# Antibody Fv mutations against a bacterial cyclic nucleotide-binding domain-containing protein

Target, a bacterial cyclic nucleotide-binding domain-containing protein: MLWLGWIKSAVSRMSSICLLDTSIFLNILDVPNRNRERAEVLDKFAEYIELGCRFIIPMATVIETGNHIAQNGDGNIRRAVAQLFVDTLEQTFTNTAPFRISEWDSQHQIRQWMKAFPAHAQRNKSASRTGEGTSFGDLSIIKEFERTCSKFPMSEVFIWSLDEDLSAYHQGQPKPAP

Starting Fv, numbered sequentially along each chain: VH: QVQLQESGPGLVKPSETLSLTCTVSGGSISGSNIAWGWIRQPPGKGLEWIGSISHNGIANYNPSLKSRVTISVDTSKNQFSLKMNSMTAADTAVYYCARFDILNQWDGVYEFLFYVAYWGQGTLVTVSS VL: QSALTQPPSVSGAPGQRVAISCTGSSADKLLRRDFHWYQQLPRTAPKLLIYGNDERPSGVPDRFSGSQSGTSASLVITGLQPEDEADYFCQSILLFPFRVVFGTGTKVTVL

Co-folded model of the target and the binder:
């Protein structure tokens, strides 16, 4: 029953935690030439908001999205999209957004990523993406996911991405009742 | 009880700037999880949000008005203000200052509410030669 | 155009039940489904009546109740009284960009 499903989701367990990657954020912002999946992304975003999902925008997502905006379209279009990007991020600082930006990692945490990066860069991103490896930004997001899983072991945690490599990162929910 | 009172001119000439002040009594303007803002109502019509400002000085504006609106806070006077440039006859309305309450509960089951807890009495602003 | 549509008017006799709908557009996919209601008595400022779909602030009579289903909300007044004659507005927020949206307003007339 739909009513019972709402009660179970709202009362009996913690809200899921969703980390947004750059592919998702570009679509949400309607960035020209990076917005082909916007309809599906907005439908899913609305669904996650309805379910009470908690959203995190990793710092790597912020930086990479900003880079793509600055490298896209003509100057007037870049200015308009950059303003929307800034306005959206400022809403997190006014407590008027359904998402939070992650904190920067410590020097110690970054050093550990740096040691892992050569191996990640060497590997093919996927069986179908053999011309590139895991980017440093993607590694940063994966490490944020791992920290989030450790911090919230009883929550569902996942990376929301159009990239099949990143979308594979998922910590499950507590088991359903038998 | 928190009370809000608008003050400012009731008549503004076309193309000039509206300047309104809201005085807050019965509570501090500095509170977190609160935004302070402005809503207007043309005579006999509905309500339009103009914008709001948080305790840290960051504002959100109605996109249709953003280019000509500034909201600011003066914590020493327990006041916040509205400036709206380039007024036209279409801007004739009752202007309300407002306290918005924010519930943005991250922990556990996520909750996010943004609503007007307190309204000022309203002040009619007429834009006329 | 308002993102939230309400009937222009509803009426009822004293003691009766009236309901006011507040309907979001299906095109507004990022409309929050948490609705708030305000009562505006003649020639006065609005006041908060219901928040978070169904929560009554202190001092609001229990004959006022709210509910939500999907992108729609309803305000119900039971035991309608002459002092309930007013304009009623729903409100929510639309994300991306963040903005506060008000319903078109409903005049309640007590016969």
């Amino acid at each position: 029953m739909l009513w019972l499903g709402w009660i179970k989701s709202a009362v009996s367990r913690m809200s899921s935690i969703c980390l947004l990657d750059t592919s998702i954020f570009l679509n949400i912002l309607d960035v020209p030439n990076r917005n082909r999946e916007r309809a599906e992304v907005l439908d899913k975003f609305a669904e996650y908001i309805e379910l009470g999902c908690r959203f995190i925008i990793p710092m790597a997502t912020v930086i990479e999205t900003g880079n793509h905006i600055a490298q896209n379209g003509d100057g007037n279009i870049r200015r308009a999209v950059a303003q929307l990007f800034v306005d959206t991020l400022e809403q997190t600082f006014t407590n008027t957004a359904p998402f939070r930006i992650s904190e920067w990692d410590s020097q110690h945490q970054i050093r550990q990523w740096m040691k892992a990066f050569p191996a990640h860069a060497q590997r093919n991103k996927s069986a179908s993406r053999t011309g590139e490896g895991t980017s440093f930004g993607d590694l940063s997001i994966i490490k944020e996911f791992e920290r989030t899983c450790s911090k919230f072991p009883m929550s569902e945690v996942f990376i929301w991405s159009l990239d099949e490599d990143l979308s594979a990162y998922h910590q499950g929910q507590p088991k359903p009742a038998p | 009880q928190v009370q809000l009172q608008e003050s400012g001119p009731g008549l503004v000439k076309p193309s000039e700037t509206l300047s309104l002040t809201c005085t807050v009594s019965g509570g501090s303007i500095s509170g977190s999880n609160i935004a302070w803002g402005w809503i207007r109502q043309p005579p006999g019509k509905g309500l339009e949000w103009i914008g709001s400002i948080s305790h840290n000085g960051i504002a959100n504006y109605n996109p249709s008005l953003k280019s000509r609106v500034t909201i600011s806070v003066d914590t020493s006077k327990n006041q916040f203000s509205l400036k709206m440039n380039s007024m036209t006859a279409a801007d004739t309305a009752v202007y309300y200052c407002a306290r918005f309450d924010i519930l943005n509960q991250w922990d556990g089951v996520y909750e996010f509410l943004f609503y007007v807890a307190y309204w000022g009495q309203g002040t009619l602003v007429t834009v006329s030669s | 155009q308002s993102a939230l549509t309400q009937p222009p008017s509803v009426s009822g006799a004293p003691g009766q039940r009236v309901a006011i709908s507040c309907t979001g557009s299906s095109a507004d996919k990022l409309l929050r489904r948490d609705f708030h209601w305000y009562q505006q008595l003649p020639r006065t400022a609005p006041k908060l009546l219901i928040y978070g779909n169904d929560e009554r602030p202190s001092g609001v009579p229990d004959r006022f109740s709210g509910s939500q289903s999907g992108t729609s909300a309803s305000l119900v007044i039971t035991g309608l009284q002459p002092e309930d004659e007013a304009d009623y507005f729903c409100q929510s927020i639309l994300l991306f960009p963040f903005r506060v949206v008000f319903g078109t307003g409903t005049k309640v007339t007590v016969l």

All structures and binding effects described here come from computation rather than measurement.

## Mutant 1

Heavy-chain Asn60→His and Phe112→Ser with light-chain Lys29→Asn and Arg33→Tyr give much worse predicted binding. Originally, Asn60 hydrogen-bonds to target Thr94, Phe112 rests on target Thr96 and Ala97, and Lys29 and Arg33 form salt bridges with target Asp43 and Glu50. The mutant cannot be placed reliably, so lost charge pairing and packing are only inferred causes.

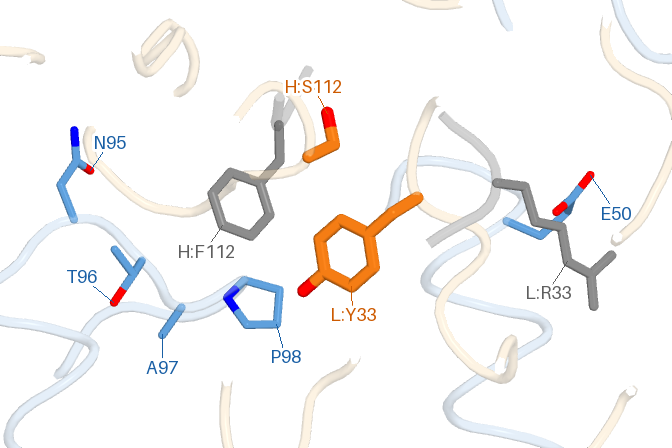
Heavy-chain Phe112→Ser and light-chain Arg33→Tyr, overlaid on the parent pose near target Glu50 and Thr96, with old side chains gray, new ones orange and target residues blue. Throughout, dashed lines are the polar contacts of just the one model drawn; the text follows the consensus of the predictions, so the two can differ.

## Mutant 2

Heavy-chain Asn104→Tyr with Phe112→Gln is a large setback for modelled binding. Tyr104 still touches target Asn95 but lacks the asparagine's hydrogen bonds to Asn95 and Ala97, while Gln112 keeps target Thr96 and loses Ala97. Either mutation may loosen the hold on this target loop.

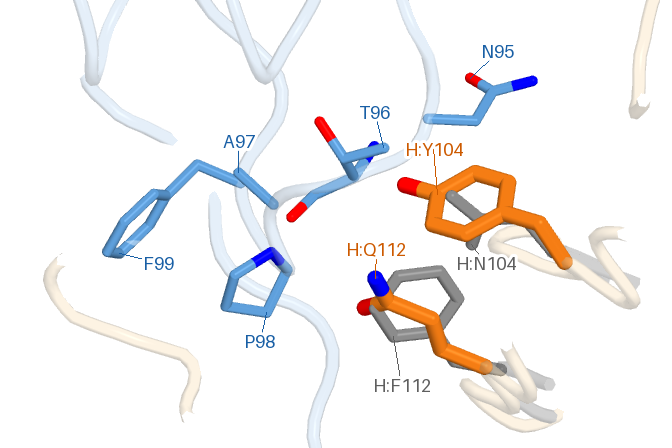
Heavy-chain Asn104→Tyr and Phe112→Gln beside target Asn95, Thr96 and Ala97.

## Mutant 3

The mutant with heavy-chain Trp106→Phe, Val109→Thr and Tyr110→Trp and light-chain Lys29→Pro is a weaker predicted binder than the parent sequence. The smaller ring of Phe106 stays on target Arg54 but no longer reaches Phe55, Ile56 or Arg100, and Pro29 cannot form the salt bridge to target Asp43. Both losses plausibly contribute. Thr109 only grazes the target, whereas Trp110 retains target Pro98.

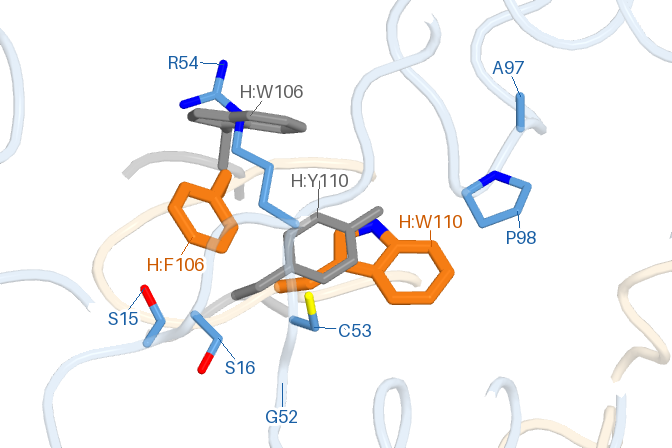
Heavy-chain Tyr110→Trp and Trp106→Phe near target Ser15, Gly52, Arg54 and Pro98.

## Mutant 4

Introduced together, heavy-chain Asn56→Gln and Gly108→Glu and light-chain Leu30→Phe and Phe98→Leu produce a predicted gain in binding. Phe30 extends along a target helix, adding Ile49 to Phe45 and Ala46. Glu108 keeps its backbone bond to target Ser15, adds one to Arg54 and lies against Met14. These gains may outweigh the losses, which include Gln56 giving up a hydrogen bond to target Phe93 and Leu98 leaving target Gln91. This mutant becomes the parent sequence.

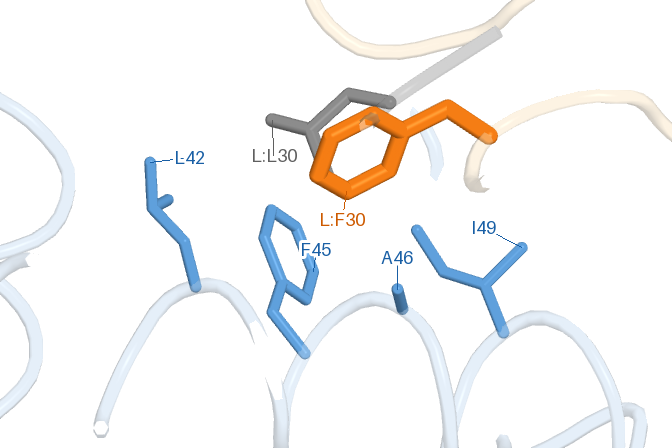
Light-chain Leu30→Phe beside target Leu42, Phe45, Ala46 and Ile49.

## Mutant 5

With heavy-chain Ala35→Gln and Ile58→Val, the Fv is expected to bind more tightly. Ala35 has no consistent target contact, but the longer glutamine reaches target Thr96. Val58 keeps target Glu90 and Thr94 and adds Gln91. A closer fit at either site could explain the gain, and both mutations join the parent sequence.

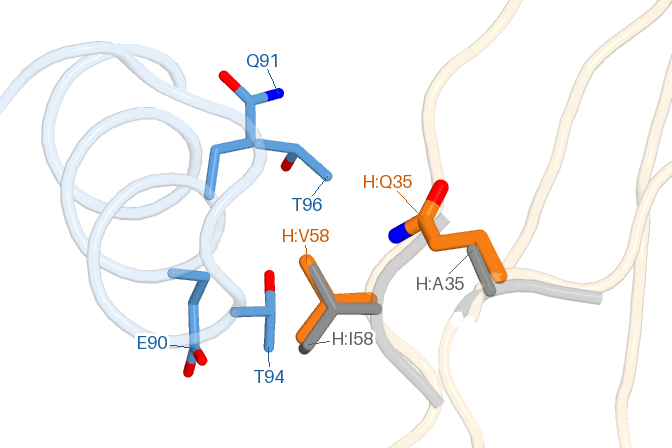
Heavy-chain Ile58→Val and Ala35→Gln near target Glu90, Gln91, Thr94 and Thr96.

## Mutant 6

After heavy-chain Ser54→His, Glu108→Trp and Val109→Ser and light-chain Phe96→Leu, computed binding declines. Phe96 fills a largely hydrophobic target patch of Ile28, Phe45, Thr88 and Phe99, of which leucine reaches only Phe45. Trp108 and Ser109 lose consistent target contact, while His54 remains on target Thr94. Reduced contact by both CDR3 loops is the likely cause.

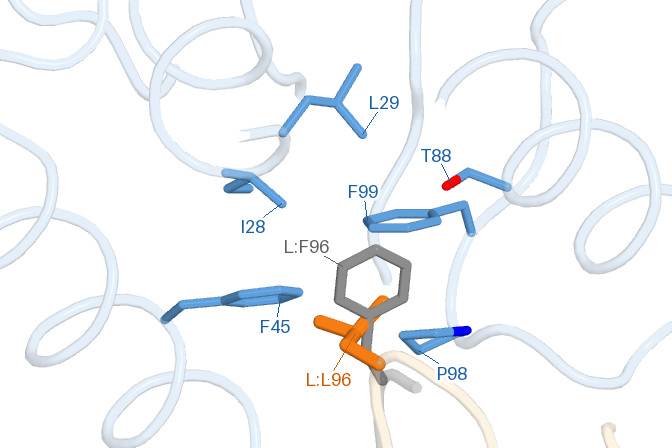
Light-chain Phe96→Leu among target Ile28, Phe45, Thr88 and Phe99.

## Mutant 7

Heavy-chain Gln35→Thr and Trp106→Tyr give much worse predicted binding. The shorter Thr35 scarcely reaches target Thr96. Tyr106 hydrogen-bonds to target Arg54 and Phe55 but leaves Ile17 and Ile56, suggesting that polar contacts do not replace the indole's nonpolar surface. Light-chain Phe96 also loses target Thr88 and Phe99.

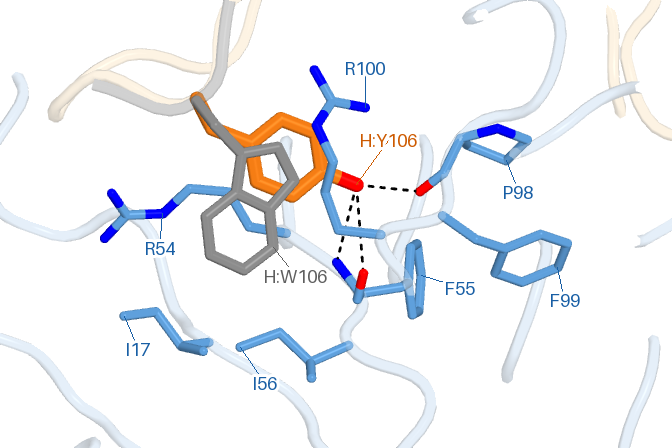
Heavy-chain Trp106→Tyr near target Ile17, Arg54, Phe55, Ile56 and Arg100.

## Mutant 8

Heavy-chain Ser54→Glu with light-chain Phe30→Tyr is a setback for modelled binding. Glu54 stays on target Thr94, and Tyr30 exchanges packing against target Leu42 for a hydrogen bond to its backbone. Heavy-chain Gln35 loses target Thr96. Stripping water from the new polar groups may be costly, although the contacts give no clear explanation.

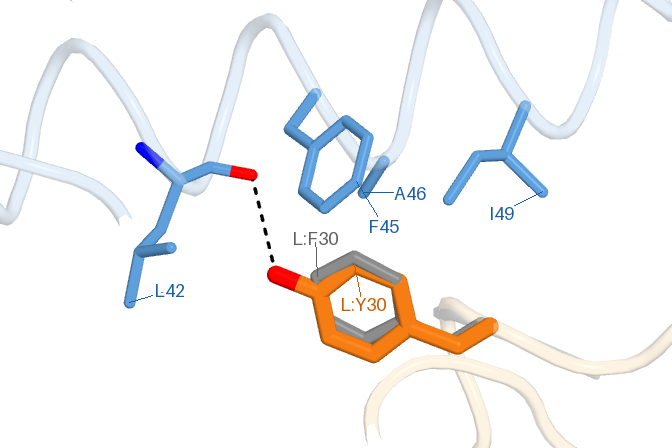
Light-chain Phe30→Tyr beside target Leu42, Phe45, Ala46 and Ile49.

## Mutant 9

The mutant with heavy-chain Ile102→Tyr, Asp107→Glu and Phe112→Tyr and light-chain Leu95→Gly is a far weaker predicted binder. Glycine removes the side chain that lies against target Ile49 and Pro98, and Tyr112 leaves target Ala97 and Pro98. Glu107 keeps its backbone bond to target Arg54. The tyrosines add hydrogen bonds to the target backbone at Thr94 and Thr96, apparently without offsetting the lost packing.

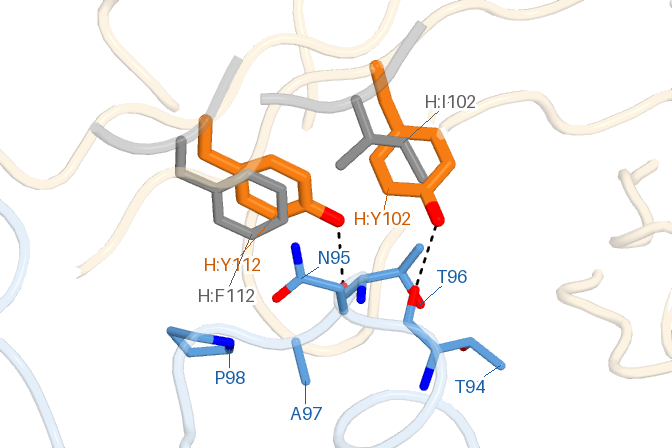
Heavy-chain Phe112→Tyr and Ile102→Tyr along target Thr94 to Pro98.

## Mutant 10

Introduced into the parent sequence, heavy-chain Asn33→Arg and Asn104→Gln and light-chain Leu95→Glu and Phe96→Ile produce a predicted loss in binding. Both heavy-chain positions lose hydrogen bonds to target Asn95, and Gln104 also loses those to target Arg100. Glu95 only brushes target Ile49 and Pro98, a nonpolar surface that probably disfavors a charge, while Ile96 no longer reaches target Ile28.

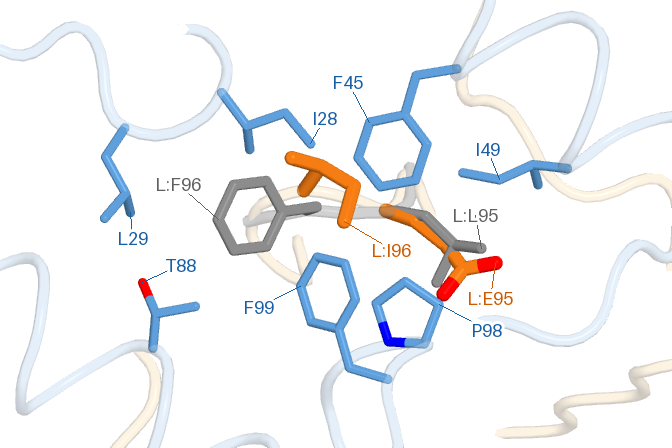
Light-chain Phe96→Ile and Leu95→Glu near target Ile28, Phe45, Ile49 and Pro98.

## Mutant 11

With heavy-chain Asn104→Leu and Glu108→Ser, the Fv is expected to bind less tightly. Leucine resembles asparagine in size but lacks its amide, and the hydrogen bonds to target Asn95, Ala97 and Arg100 disappear. Ser108 keeps backbone bonds to target Ser15 and Arg54 but loses Met14, so both mutations may contribute.

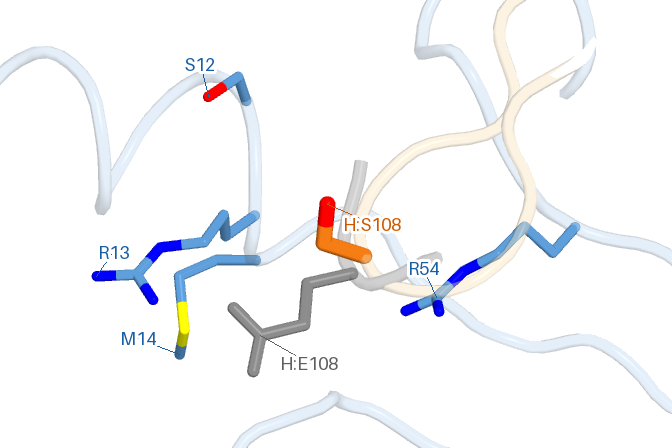
Heavy-chain Glu108→Ser near target Arg13, Met14 and Arg54.

## Mutant 12

After heavy-chain Asn33→His and Asn104→Tyr, computed binding falls sharply. His33 disengages from target Asn95. Tyr104 keeps a hydrogen bond to target Arg100 but loses those to the backbone of Asn95 and Ala97. Short amides appear to suit this loop better than rings do.

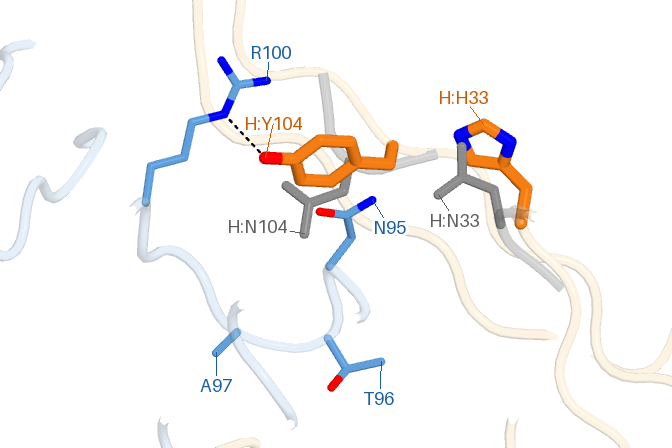
Heavy-chain Asn104→Tyr and Asn33→His beside target Asn95, Ala97 and Arg100.

## Mutant 13

Heavy-chain Ser54→Ala, Asn60→Ile and Tyr110→Lys with light-chain Leu95→Phe give much worse predicted binding. Tyr110 rests on target Gly52 and Arg54, whereas Lys110 sits near the similarly charged target Lys8 in a shifted pose. Ile60 loses the hydrogen bond to target Thr96, while Ala54 and Phe95 keep their partners. Repulsion and loss of the ring may explain the shift.

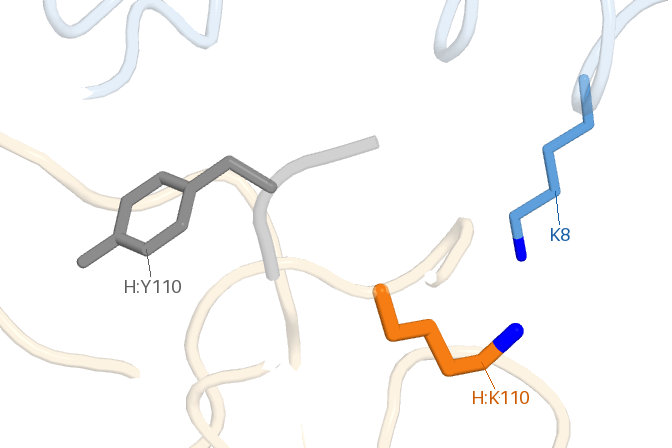
Heavy-chain Tyr110→Lys near target Lys8, with the parent Fv overlaid on the new pose.

## Mutant 14

Heavy-chain Ile102→Leu with Trp106→Glu is a large setback for modelled binding. Leu102 stays on target Asn95, but Glu106 abandons target Ile17, Arg54, Ile56 and Arg100 and merely skims Arg13. Heavy-chain Asn104 also loses its bonds to target Asn95 and Ala97. Despite its arginines, this site seems to prefer a broad ring to a negative charge.

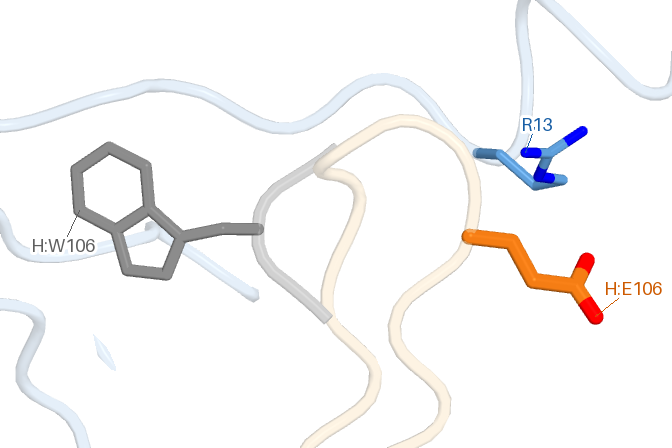
Heavy-chain Trp106→Glu near target Arg13, with the parent Fv overlaid on the new pose.

## Mutant 15

The mutant with heavy-chain Val58→Ile, Glu108→Gln and Tyr110→Phe and light-chain Leu98→Lys is a far weaker predicted binder. Ile58 loses target Gln91, Gln108 loses target Met14, and Lys98 brings a charge against target Thr96, which no longer hydrogen-bonds to heavy-chain Asn60. Phe110 moves its backbone bond from target Ser15 to Gly52. These scattered changes do not readily explain so large a drop.

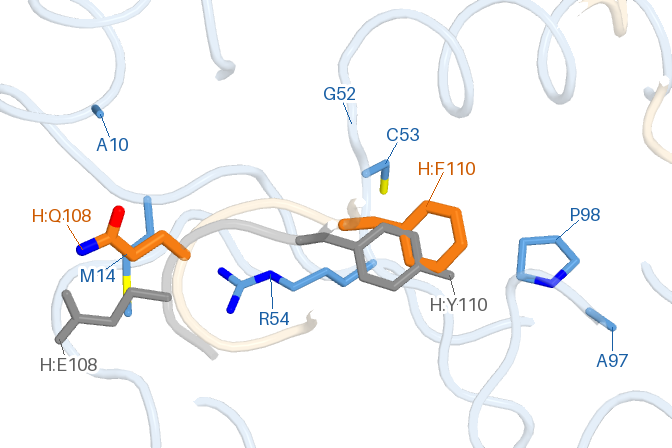
Heavy-chain Tyr110→Phe and Glu108→Gln near target Met14, Gly52, Arg54 and Pro98.

## Mutant 16

Introduced together, heavy-chain Leu103→Ile and Tyr110→Phe and light-chain Leu95→Ile and Phe96→Trp produce a predicted gain in binding. Trp96 keeps target Ile28, Phe45 and Phe99 and trades Thr88 for Ala97 and Pro98. Ile95 retains target Ile49 and Pro98, position 103 still has no consistent contact, and Phe110 behaves as in mutant 15. The larger indole is a plausible, though not isolated, source of the gain. All four mutations are kept.

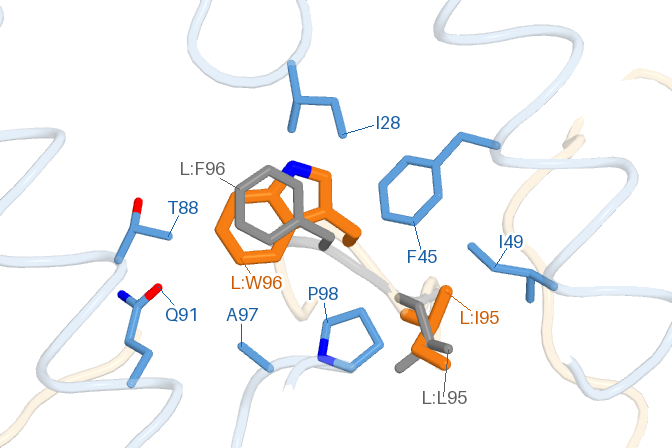
Light-chain Phe96→Trp and Leu95→Ile among target Ile28, Phe45, Ile49 and Pro98.

## Final design and target preferences

The best design combines mutants 4, 5 and 16 and is predicted to bind far better than the starting Fv.

Final Fv: VH: QVQLQESGPGLVKPSETLSLTCTVSGGSISGSNIQWGWIRQPPGKGLEWIGSISHQGVANYNPSLKSRVTISVDTSKNQFSLKMNSMTAADTAVYYCARFDIINQWDEVFEFLFYVAYWGQGTLVTVSS VL: QSALTQPPSVSGAPGQRVAISCTGSSADKFLRRDFHWYQQLPRTAPKLLIYGNDERPSGVPDRFSGSQSGTSASLVITGLQPEDEADYFCQSILIWPLRVVFGTGTKVTVL

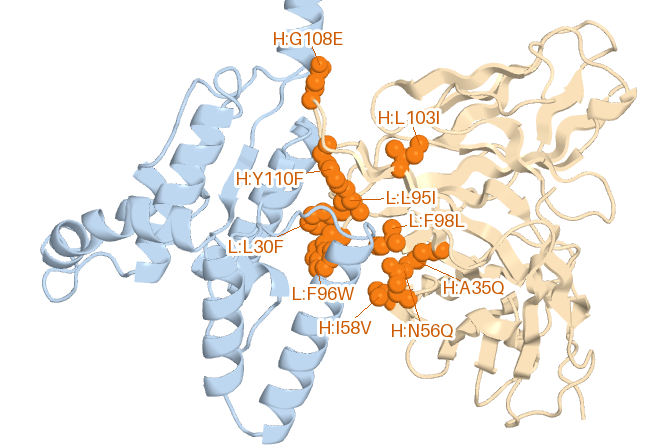
The final complex, with the target pale blue, the Fv pale orange and side chains that differ from the start as orange spheres.

Because mutations are tested in groups, single-position preferences are inferences. In the light chain, the predictions favor aromatic Phe30 and Trp96 and aliphatic Ile95 over the nonpolar target surface around Phe45, Ile49 and Pro98. Beside them, light-chain Lys29 and Arg33 pair with target Asp43 and Glu50.

The target stretch from Glu90 to Arg100 favors hydrogen-bonding amides at heavy-chain Asn33, Asn60 and Asn104, with packing from heavy-chain Gln35, Val58 and Phe112. Around target Arg54, the predictions favor tryptophan at heavy-chain 106, phenylalanine or tyrosine at 110, and backbone hydrogen bonds from the intervening loop, where Glu108 also meets target Met14.

The predictions disfavor replacing heavy-chain Asn104, Trp106 or Phe112, shrinking light-chain positions 95 or 96, and placing charges on nonpolar contacts. Added hydrogen bonds do not reliably compensate for lost packing.